Target, a lysophospholipase L1-like esterase from Bradyrhizobium: MPDNADALRKYERNVSGLTGDVSTVMLGDSLVEAWPKELSASLGAGPVANLGVGRDRIQNTLWFIEHERERLRKIKPRSVIVLVGTNNIYLDKPCGVMESYQKLFEEIRALWPNGKIYSIQILPRGEQMKGAAENIGSVNSELSRRSRELGIRTIDASNIACGRTTPCANYKSDLLHLTPSGYEALTRIARDGIGSS

Starting design, an 80-residue minibinder: MVEYLREILEATQKIINGMRKAGVDPEKTAELQAELDENEALFAEFAAKAAAGTATDEEFAKLKAIFMKTYEQTQDEFMI

Computed backbone of the complex, before any changes:
Amino acid sequence: MPDNADALRKYERNVSGLTGDVSTVMLGDSLVEAWPKELSASLGAGPVANLGVGRDRIQNTLWFIEHERERLRKIKPRSVIVLVGTNNIYLDKPCGVMESYQKLFEEIRALWPNGKIYSIQILPRGEQMKGAAENIGSVNSELSRRSRELGIRTIDASNIACGRTTPCANYKSDLLHLTPSGYEALTRIARDGIGSS
Amino acid sequence: MVEYLREILEATQKIINGMRKAGVDPEKTAELQAELDENEALFAEFAAKAAAGTATDEEFAKLKAIFMKTYEQTQDEFMI
Repeated sequence: MPDNADALRKYERNVSGLTGDVSTVMLGDSLVEAWPKELSASLGAGPVANLGVGRDRIQNTLWFIEHERERLRKIKPRSVIVLVGTNNIYLDKPCGVMESYQKLFEEIRALWPNGKIYSIQILPRGEQMKGAAENIGSVNSELSRRSRELGIRTIDASNIACGRTTPCANYKSDLLHLTPSGYEALTRIARDGIGSS
Repeated sequence: MVEYLREILEATQKIINGMRKAGVDPEKTAELQAELDENEALFAEFAAKAAAGTATDEEFAKLKAIFMKTYEQTQDEFMI
């Protein structure tokens, strides 16, 4: 998997600032990277490290944590929040997406064996929320069905999508990225999911 | 060298195929496909030289830059 220089620079930036008191780690693509700091701070009992990098597929996130393993082992997060996979959904068939998730979750568990993994399921996207809807549904169904074997807890955040209609105030005009109200809704759902586990 | 260049081209084709499946910006998709096709021709030349033992590090670096440029353009168009 080729990486570009921009992604490599962001990986270095993200890890260079870590401290040993990080209690929650966030991994994923631009949806994680853009998560407002004041909102994401509420997702953990202590400091929250946002390690999201735009354009990442599941495989890129896996490469990142493998490449930075030595520095990442120095933190002991209690929670690992994962939101990744929307960049895979047009490129890989659902079974291939699930294989990539399995490898990622295995590496997260190896890296942080005492951390609970919370995987936010792939969000609805596109016009009338129908963008790749069948494949998103298949992947999300498999994540839920296999959550125990994968060692994860799933968080279904599809309720941010306005009953799966557009326009939707929680989404920006590209129908992919979230508005401030979208992140408020996502944060509330994620916090509830973490608290109930 | 040859394996790495091939990996870039394969990754690029995969993204272009995804763009085509999604149906967004067909004109840009066709432009990127034509660029990739040209890169494939350059790769075939390099692969032949590599098999003959005559490929150089300078040639590898030049093709890597060209192929990465197309790859990054597909990412800019389709990945978030």

The site runs from the target's N-terminus (M1 to A5), across a charged loop (R55, D56, R57), to a helical patch (N87, Y90, L91) and a pocket lined by L31, T86, L176 and H177. The binder meets it with helices 1 and 3 and a short C-terminal loop. All structures and binding outcomes here are computed, and none has been measured.

## Variant 1: G18Y/Y71V

Binder G18, in helix 1, only grazes target Y90 and L91, while Y71, in helix 3, rests on target P2. Against the starting design, G18Y/Y71V is predicted to give a poorer binder.

The variant cannot be placed reliably on the target, so its contacts are unknown. Valine may lose the fit of an aromatic ring against proline, or the new tyrosine may crowd the helical patch.

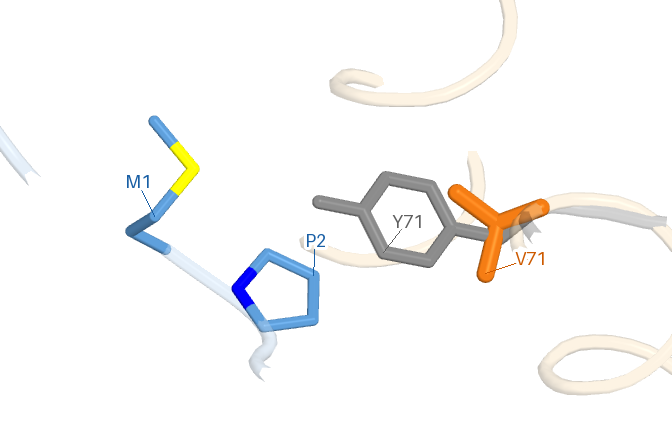
Y71V laid onto the earlier design's pose beside target M1 and P2, with the old side chain gray, the new one orange and target residues blue. Here and below, any dashes link polar atoms that lie close in one sampled model; the description keeps to bonds found in a majority of the models.

## Variant 2: K14V/Y71K

Binder K14, in helix 1, forms a salt bridge with target D92 and touches L91, but lies near the like-charged R57. Binder Y71 covers target P2. The K14V/Y71K variant is modelled as a worse binder than the starting design.

No dependable pose emerges. Any relief from repulsion may be outweighed by losing the salt bridge and the aromatic ring.

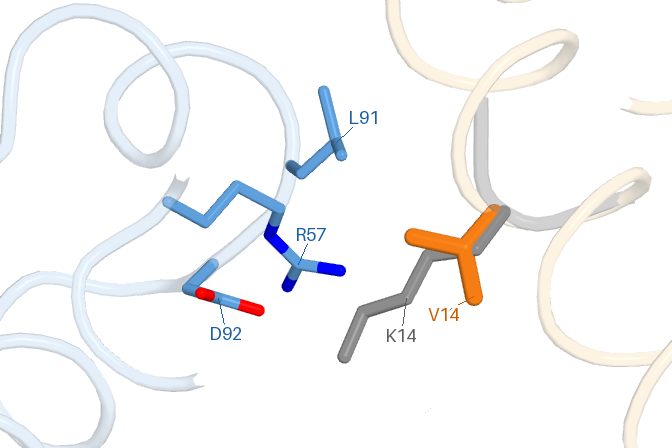
K14V laid onto the earlier design's pose, with target R57, L91 and D92.

## Variant 3: E72A/M79L

Binder E72, in helix 3, makes marginal contact with target N4 and A5. In the binder's terminal loop, M79 lies against target R55, R57 and N87. Following E72A/M79L, the complex shows impaired predicted binding.

Its geometry is uncertain, and the old contacts do not reveal which substitution is responsible.

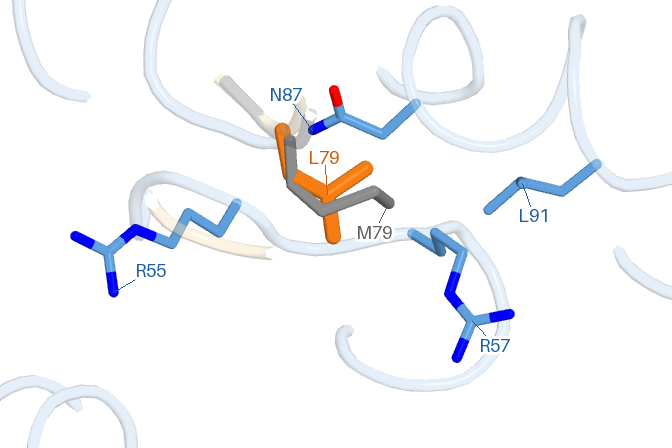
M79L with target R55, R57, N87 and L91.

## Variant 4: E7D/F78W

Binder E7, in helix 1, hydrogen-bonds to the backbone of target M1 and touches P2. Binder F78, in helix 3, leans on target Y90 and L91. Against the starting design, E7D/F78W is predicted to weaken binding.

There is no trustworthy pose. Both substitutions keep the chemistry but change the size, so aspartate may fall short of its partner, or tryptophan may be too bulky.

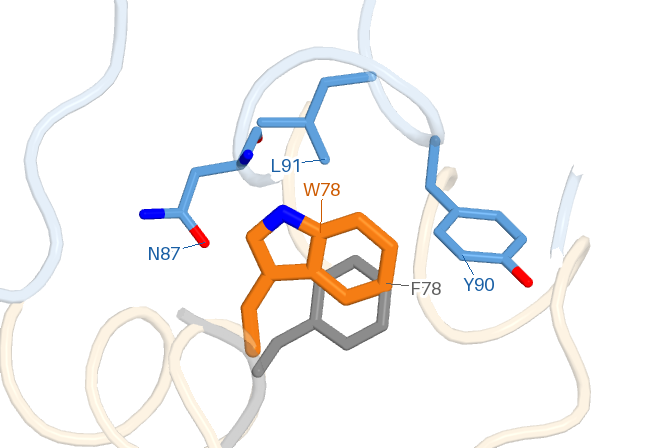
F78W laid onto the earlier design's pose, with target N87, Y90 and L91.

## Variant 5: A22E/I80Q

Binder A22, in helix 1, touches target Y90. Binder I80 fills the pocket of target L31, T86, L176 and H177, while its backbone hydrogen-bonds to N87 and the R55 backbone. The A22E/I80Q variant is expected to bind less well than the starting design.

Its placement is unresolved. Both substitutions put polar groups at largely nonpolar contacts, where shedding water probably costs more than it returns.

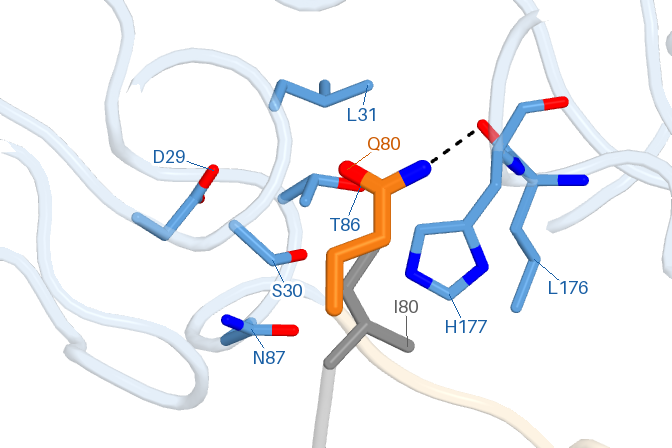
I80Q with target S30, L31, T86, N87, L176 and H177.

## Variant 6: E72K/M79R

Binder E72 sits at the fringe by target N4 and A5, and binder M79 contacts target R55, R57 and N87. Following E72K/M79R, computed binding falls below that of the starting design.

New contacts cannot be assigned, but added positive charge near the target's arginines is a plausible cause.

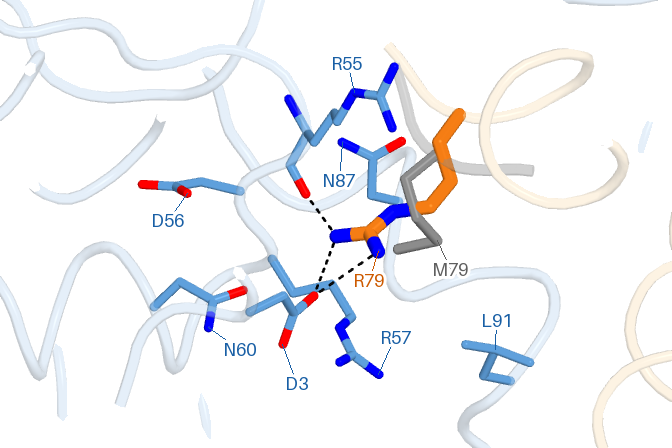
M79R with target R55, D56, R57, N87 and L91.

## Variant 7: K14M/I80L

Binder K14 pairs with target D92, and binder I80 occupies the pocket. Against the starting design, still the best so far, K14M/I80L is predicted to give a poorer binder.

The pose is too uncertain to interpret. Methionine cannot keep the salt bridge, and leucine, though equally hydrophobic, branches differently from isoleucine and may fit the pocket less well.

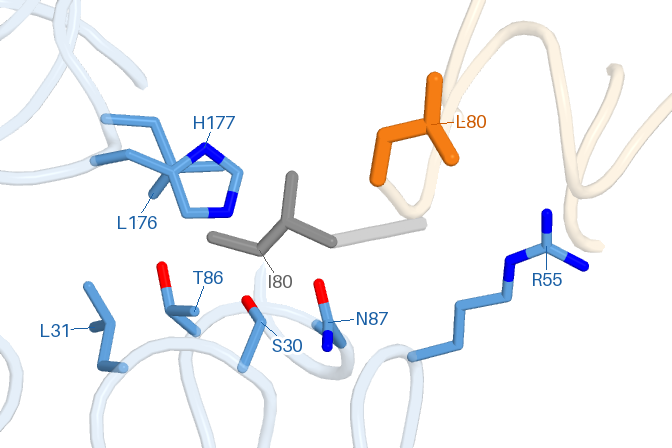
I80L with target L31, R55, T86, N87, L176 and H177.

## Variant 8: D76N/M79L

Binder D76, in helix 3, forms a salt bridge with target R55, and binder M79 touches target R55, R57 and N87. The D76N/M79L variant is predicted to be a better binder than the starting design, and both substitutions carry forward.

Binder N76 now hydrogen-bonds to target R55 and lies along it. Binder L79 keeps target R55 and N87 but no longer reaches R57. The pair may fit around R55 more snugly. Since M79L also appears in the poorer variant 3, its partner substitution evidently matters, though neither change is tested alone.

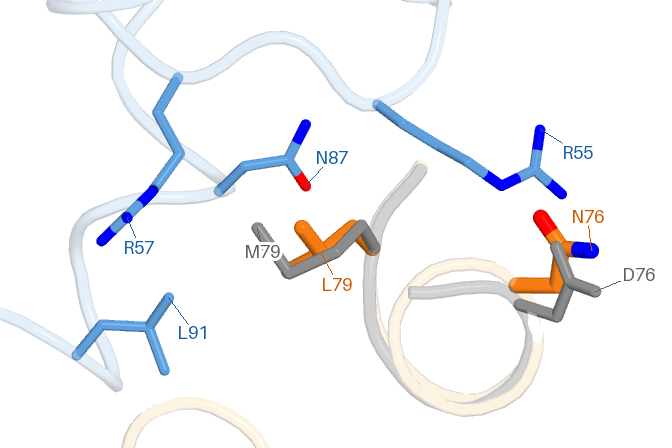
M79L and D76N with target R55, R57, N87 and L91.

## Variant 9: K14L/L79W

Binder K14 still contacts target L91 and D92, and binder L79 nestles against target R55 and N87. Following K14L/L79W, predicted binding drops far below that of the best design so far.

No reliable arrangement is found. Leucine removes the salt bridge to target D92, and tryptophan may overfill the space at binder position 79.

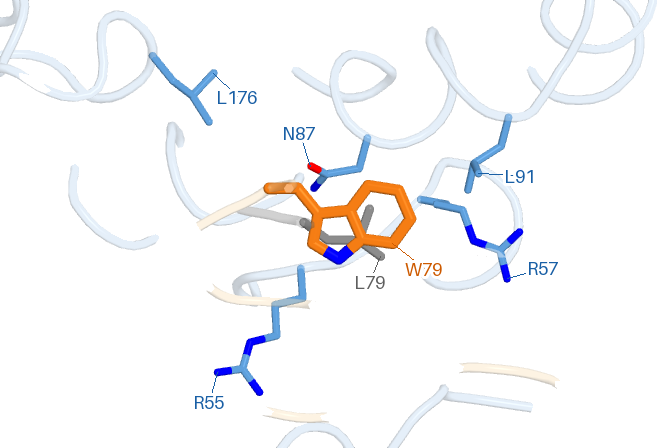
L79W with target R55, R57, N87, L91 and L176.

## Variant 10: I8F/N76D

Binder I8, in helix 1, touches target P2, and binder N76 hydrogen-bonds to target R55. Against the best design so far, I8F/N76D is predicted to give a far poorer binder.

The new contacts are unknown. As in variant 3, binder D76 accompanies L79, which is consistent with a preference for asparagine beside that leucine. Crowding of target P2 by phenylalanine could also explain the loss.

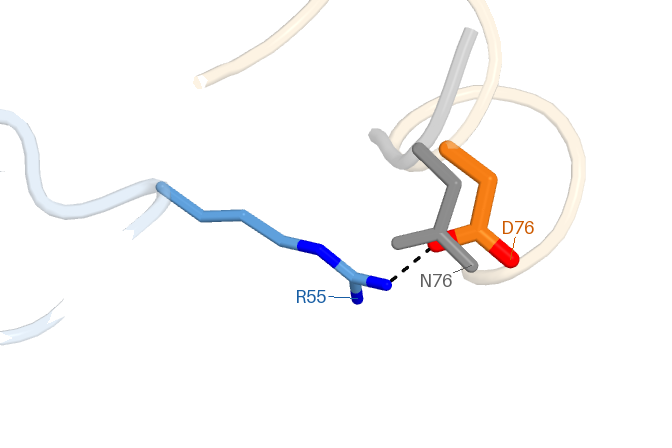
N76D with target R55.

## Variant 11: E7W/L79Y

In the best design so far, E7 only brushes target M1 and P2, while L79 meets target R55 and N87. The E7W/L79Y variant is modelled as a much worse binder.

It has no dependable pose. A ring may be too large at binder position 79, and E7W removes a negative charge near the target's N-terminus.

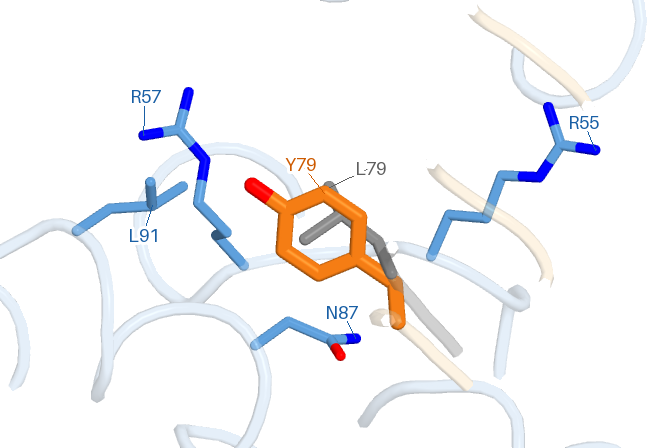
L79Y with target R55, R57, N87 and L91.

## Variant 12: Q75E/L79F

Binder Q75, in helix 3, hydrogen-bonds to target N4, and binder L79 rests on target R55 and N87. Following Q75E/L79F, the complex shows weaker predicted binding than with the best design so far.

Placement is again uncertain. Another aromatic residue at binder position 79 accompanies a loss, suggesting a shape mismatch, but the effect of Q75E cannot be separated.

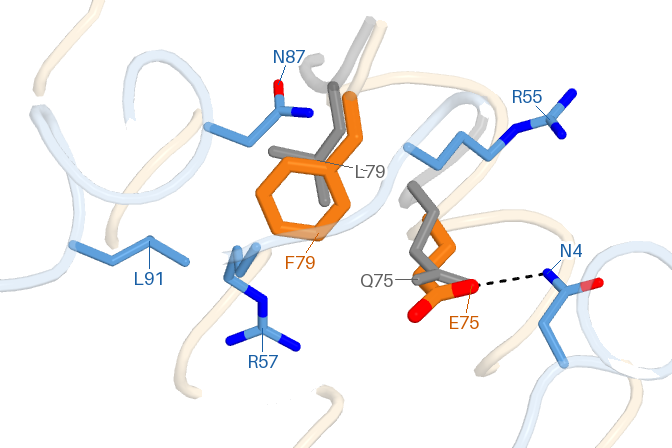
L79F and Q75E with target N4, R55, R57, N87 and L91.

## Variant 13: E7I/L79T

Binder E7 lies loosely by target M1 and P2, and binder L79 contacts target R55 and N87. Against the best design so far, E7I/L79T is expected to weaken binding greatly.

The model offers no firm contacts. Threonine may be too short and polar to replace leucine, and losing the glutamate may add to the cost.

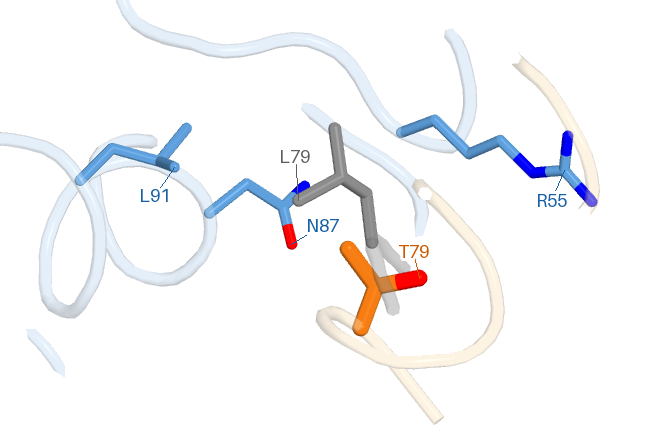
L79T with target R55, N87 and L91.

## Variant 14: K14E/I80Y

Binder K14 pairs with target D92 near R57. Binder I80 sits in the pocket, its backbone hydrogen-bonded to target S30, R55 and N87. The K14E/I80Y variant is predicted to bind far worse than the best design so far.

No pose can be trusted. Glutamate might suit target R57 but would repel D92, and tyrosine may be too large for the pocket.

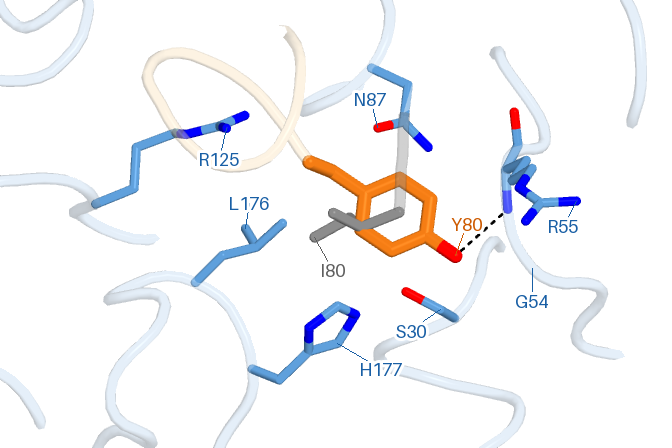
I80Y with target S30, G54, R55, N87, R125, L176 and H177.

## Variant 15: T29I/Q75E

Binder T29, in helix 2, has no consistent contact with the target, and binder Q75 hydrogen-bonds to target N4. Following T29I/Q75E, predicted binding improves greatly over the best design so far, and both substitutions are kept.

Binder E75 retains that hydrogen bond and now lies against target R55, forming a salt bridge. Elsewhere, binder E7 gains contact with target M1, binder E72 with target N4, and binder Y71 hydrogen-bonds to target R57.

Charge pairing is the likeliest explanation, although I29, still without a lasting target contact, could help through the binder's fold. In hindsight, L79F is the more probable culprit in variant 12.

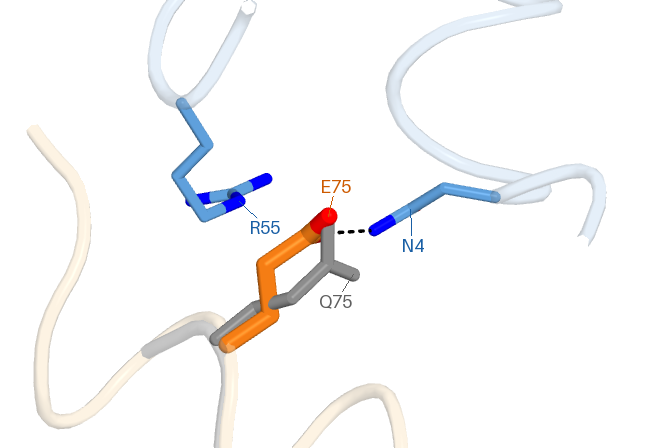
Q75E with target N4 and R55.

## Variant 16: E75R/I80N

Binder E75 links target N4 and R55, and binder I80 contacts target L31, T86, L176 and H177. Against the best design so far, E75R/I80N is predicted to give a far poorer binder.

Binder R75 touches target N4 and R55, hydrogen-bonds to the R55 backbone and forms a salt bridge with D56. Binder N80 keeps the backbone hydrogen bonds and adds bonds to target S30 and N87, but loses L31 and T86. The binder's E7 also loses its packing against target M1, and its Y71 the bond to target R57. The new polar contacts apparently cannot repay a less well filled pocket and a positive charge beside target R55.

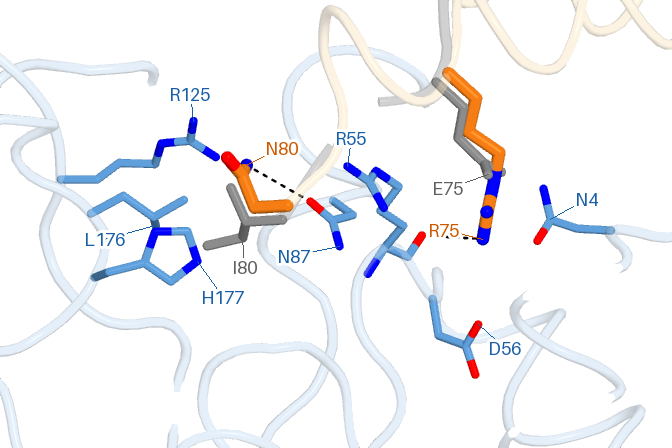
I80N and E75R with target N4, R55, D56, N87, L176 and H177.

## Variant 17: A11D/A50S

Binder A11, in helix 1, touches target P2, while A50, in helix 2, makes no persistent target contact. The A11D/A50S variant is predicted to bind better than the best design so far, and both substitutions carry forward.

Binder D11 stays against target P2 and adds a salt bridge to R57, and binder F78 gains contact with target L91. Binder S50 remains outside the interface, so the new charge pair is the likelier cause, though it is not isolated.

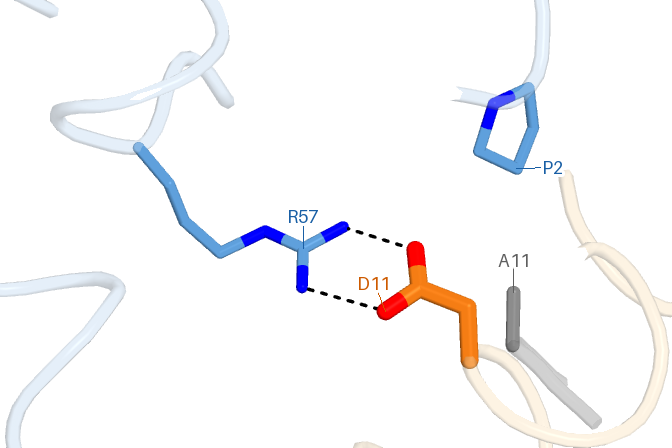
A11D with target P2 and R57.

## Final design

The overall best is variant 17, carrying A11D/T29I/A50S/Q75E/D76N/M79L: MVEYLREILEDTQKIINGMRKAGVDPEKIAELQAELDENEALFAEFAAKSAAGTATDEEFAKLKAIFMKTYEQTENEFLI

It is predicted to bind far better than the starting design, and its interface is modelled with confidence. Binder Y4 also touches target P2 and hydrogen-bonds to the D3 backbone. Binder E75 still contacts target N4 and R55, although the salt bridge seen in variant 15 is absent from this model.

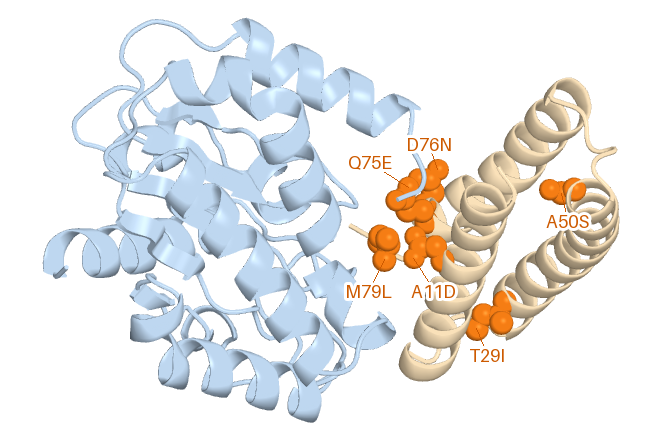
The final complex, with the target pale blue, the binder pale orange and the side chains that differ from the start as orange spheres.

## What this target wants

The predictions favor acidic and neutral polar groups around the target's arginines: binder D11 facing target R57, with binder E75 and N76 along target R55. More negative charge is not always preferred, since the better designs carry asparagine in place of aspartate at 76. They also retain binder K14 opposite target D92.

At the binder's C-terminus, the models favor medium-sized aliphatic side chains. L79 rests on target R55 and N87, and I80 fills the pocket while its backbone supplies hydrogen bonds. Binder Y4, E7, I8, M68 and Y71 surround target P2, with Y71 also bonding to target R57, and the small A22 and aromatic F78 cover target Y90.

The predictions argue against positive charge at binder positions 75 and 79, aromatic or small polar residues at 79, and replacing E7, K14, Y71 or I80, even by leucine in the last case. Because every variant changes two positions, each of these preferences remains an inference.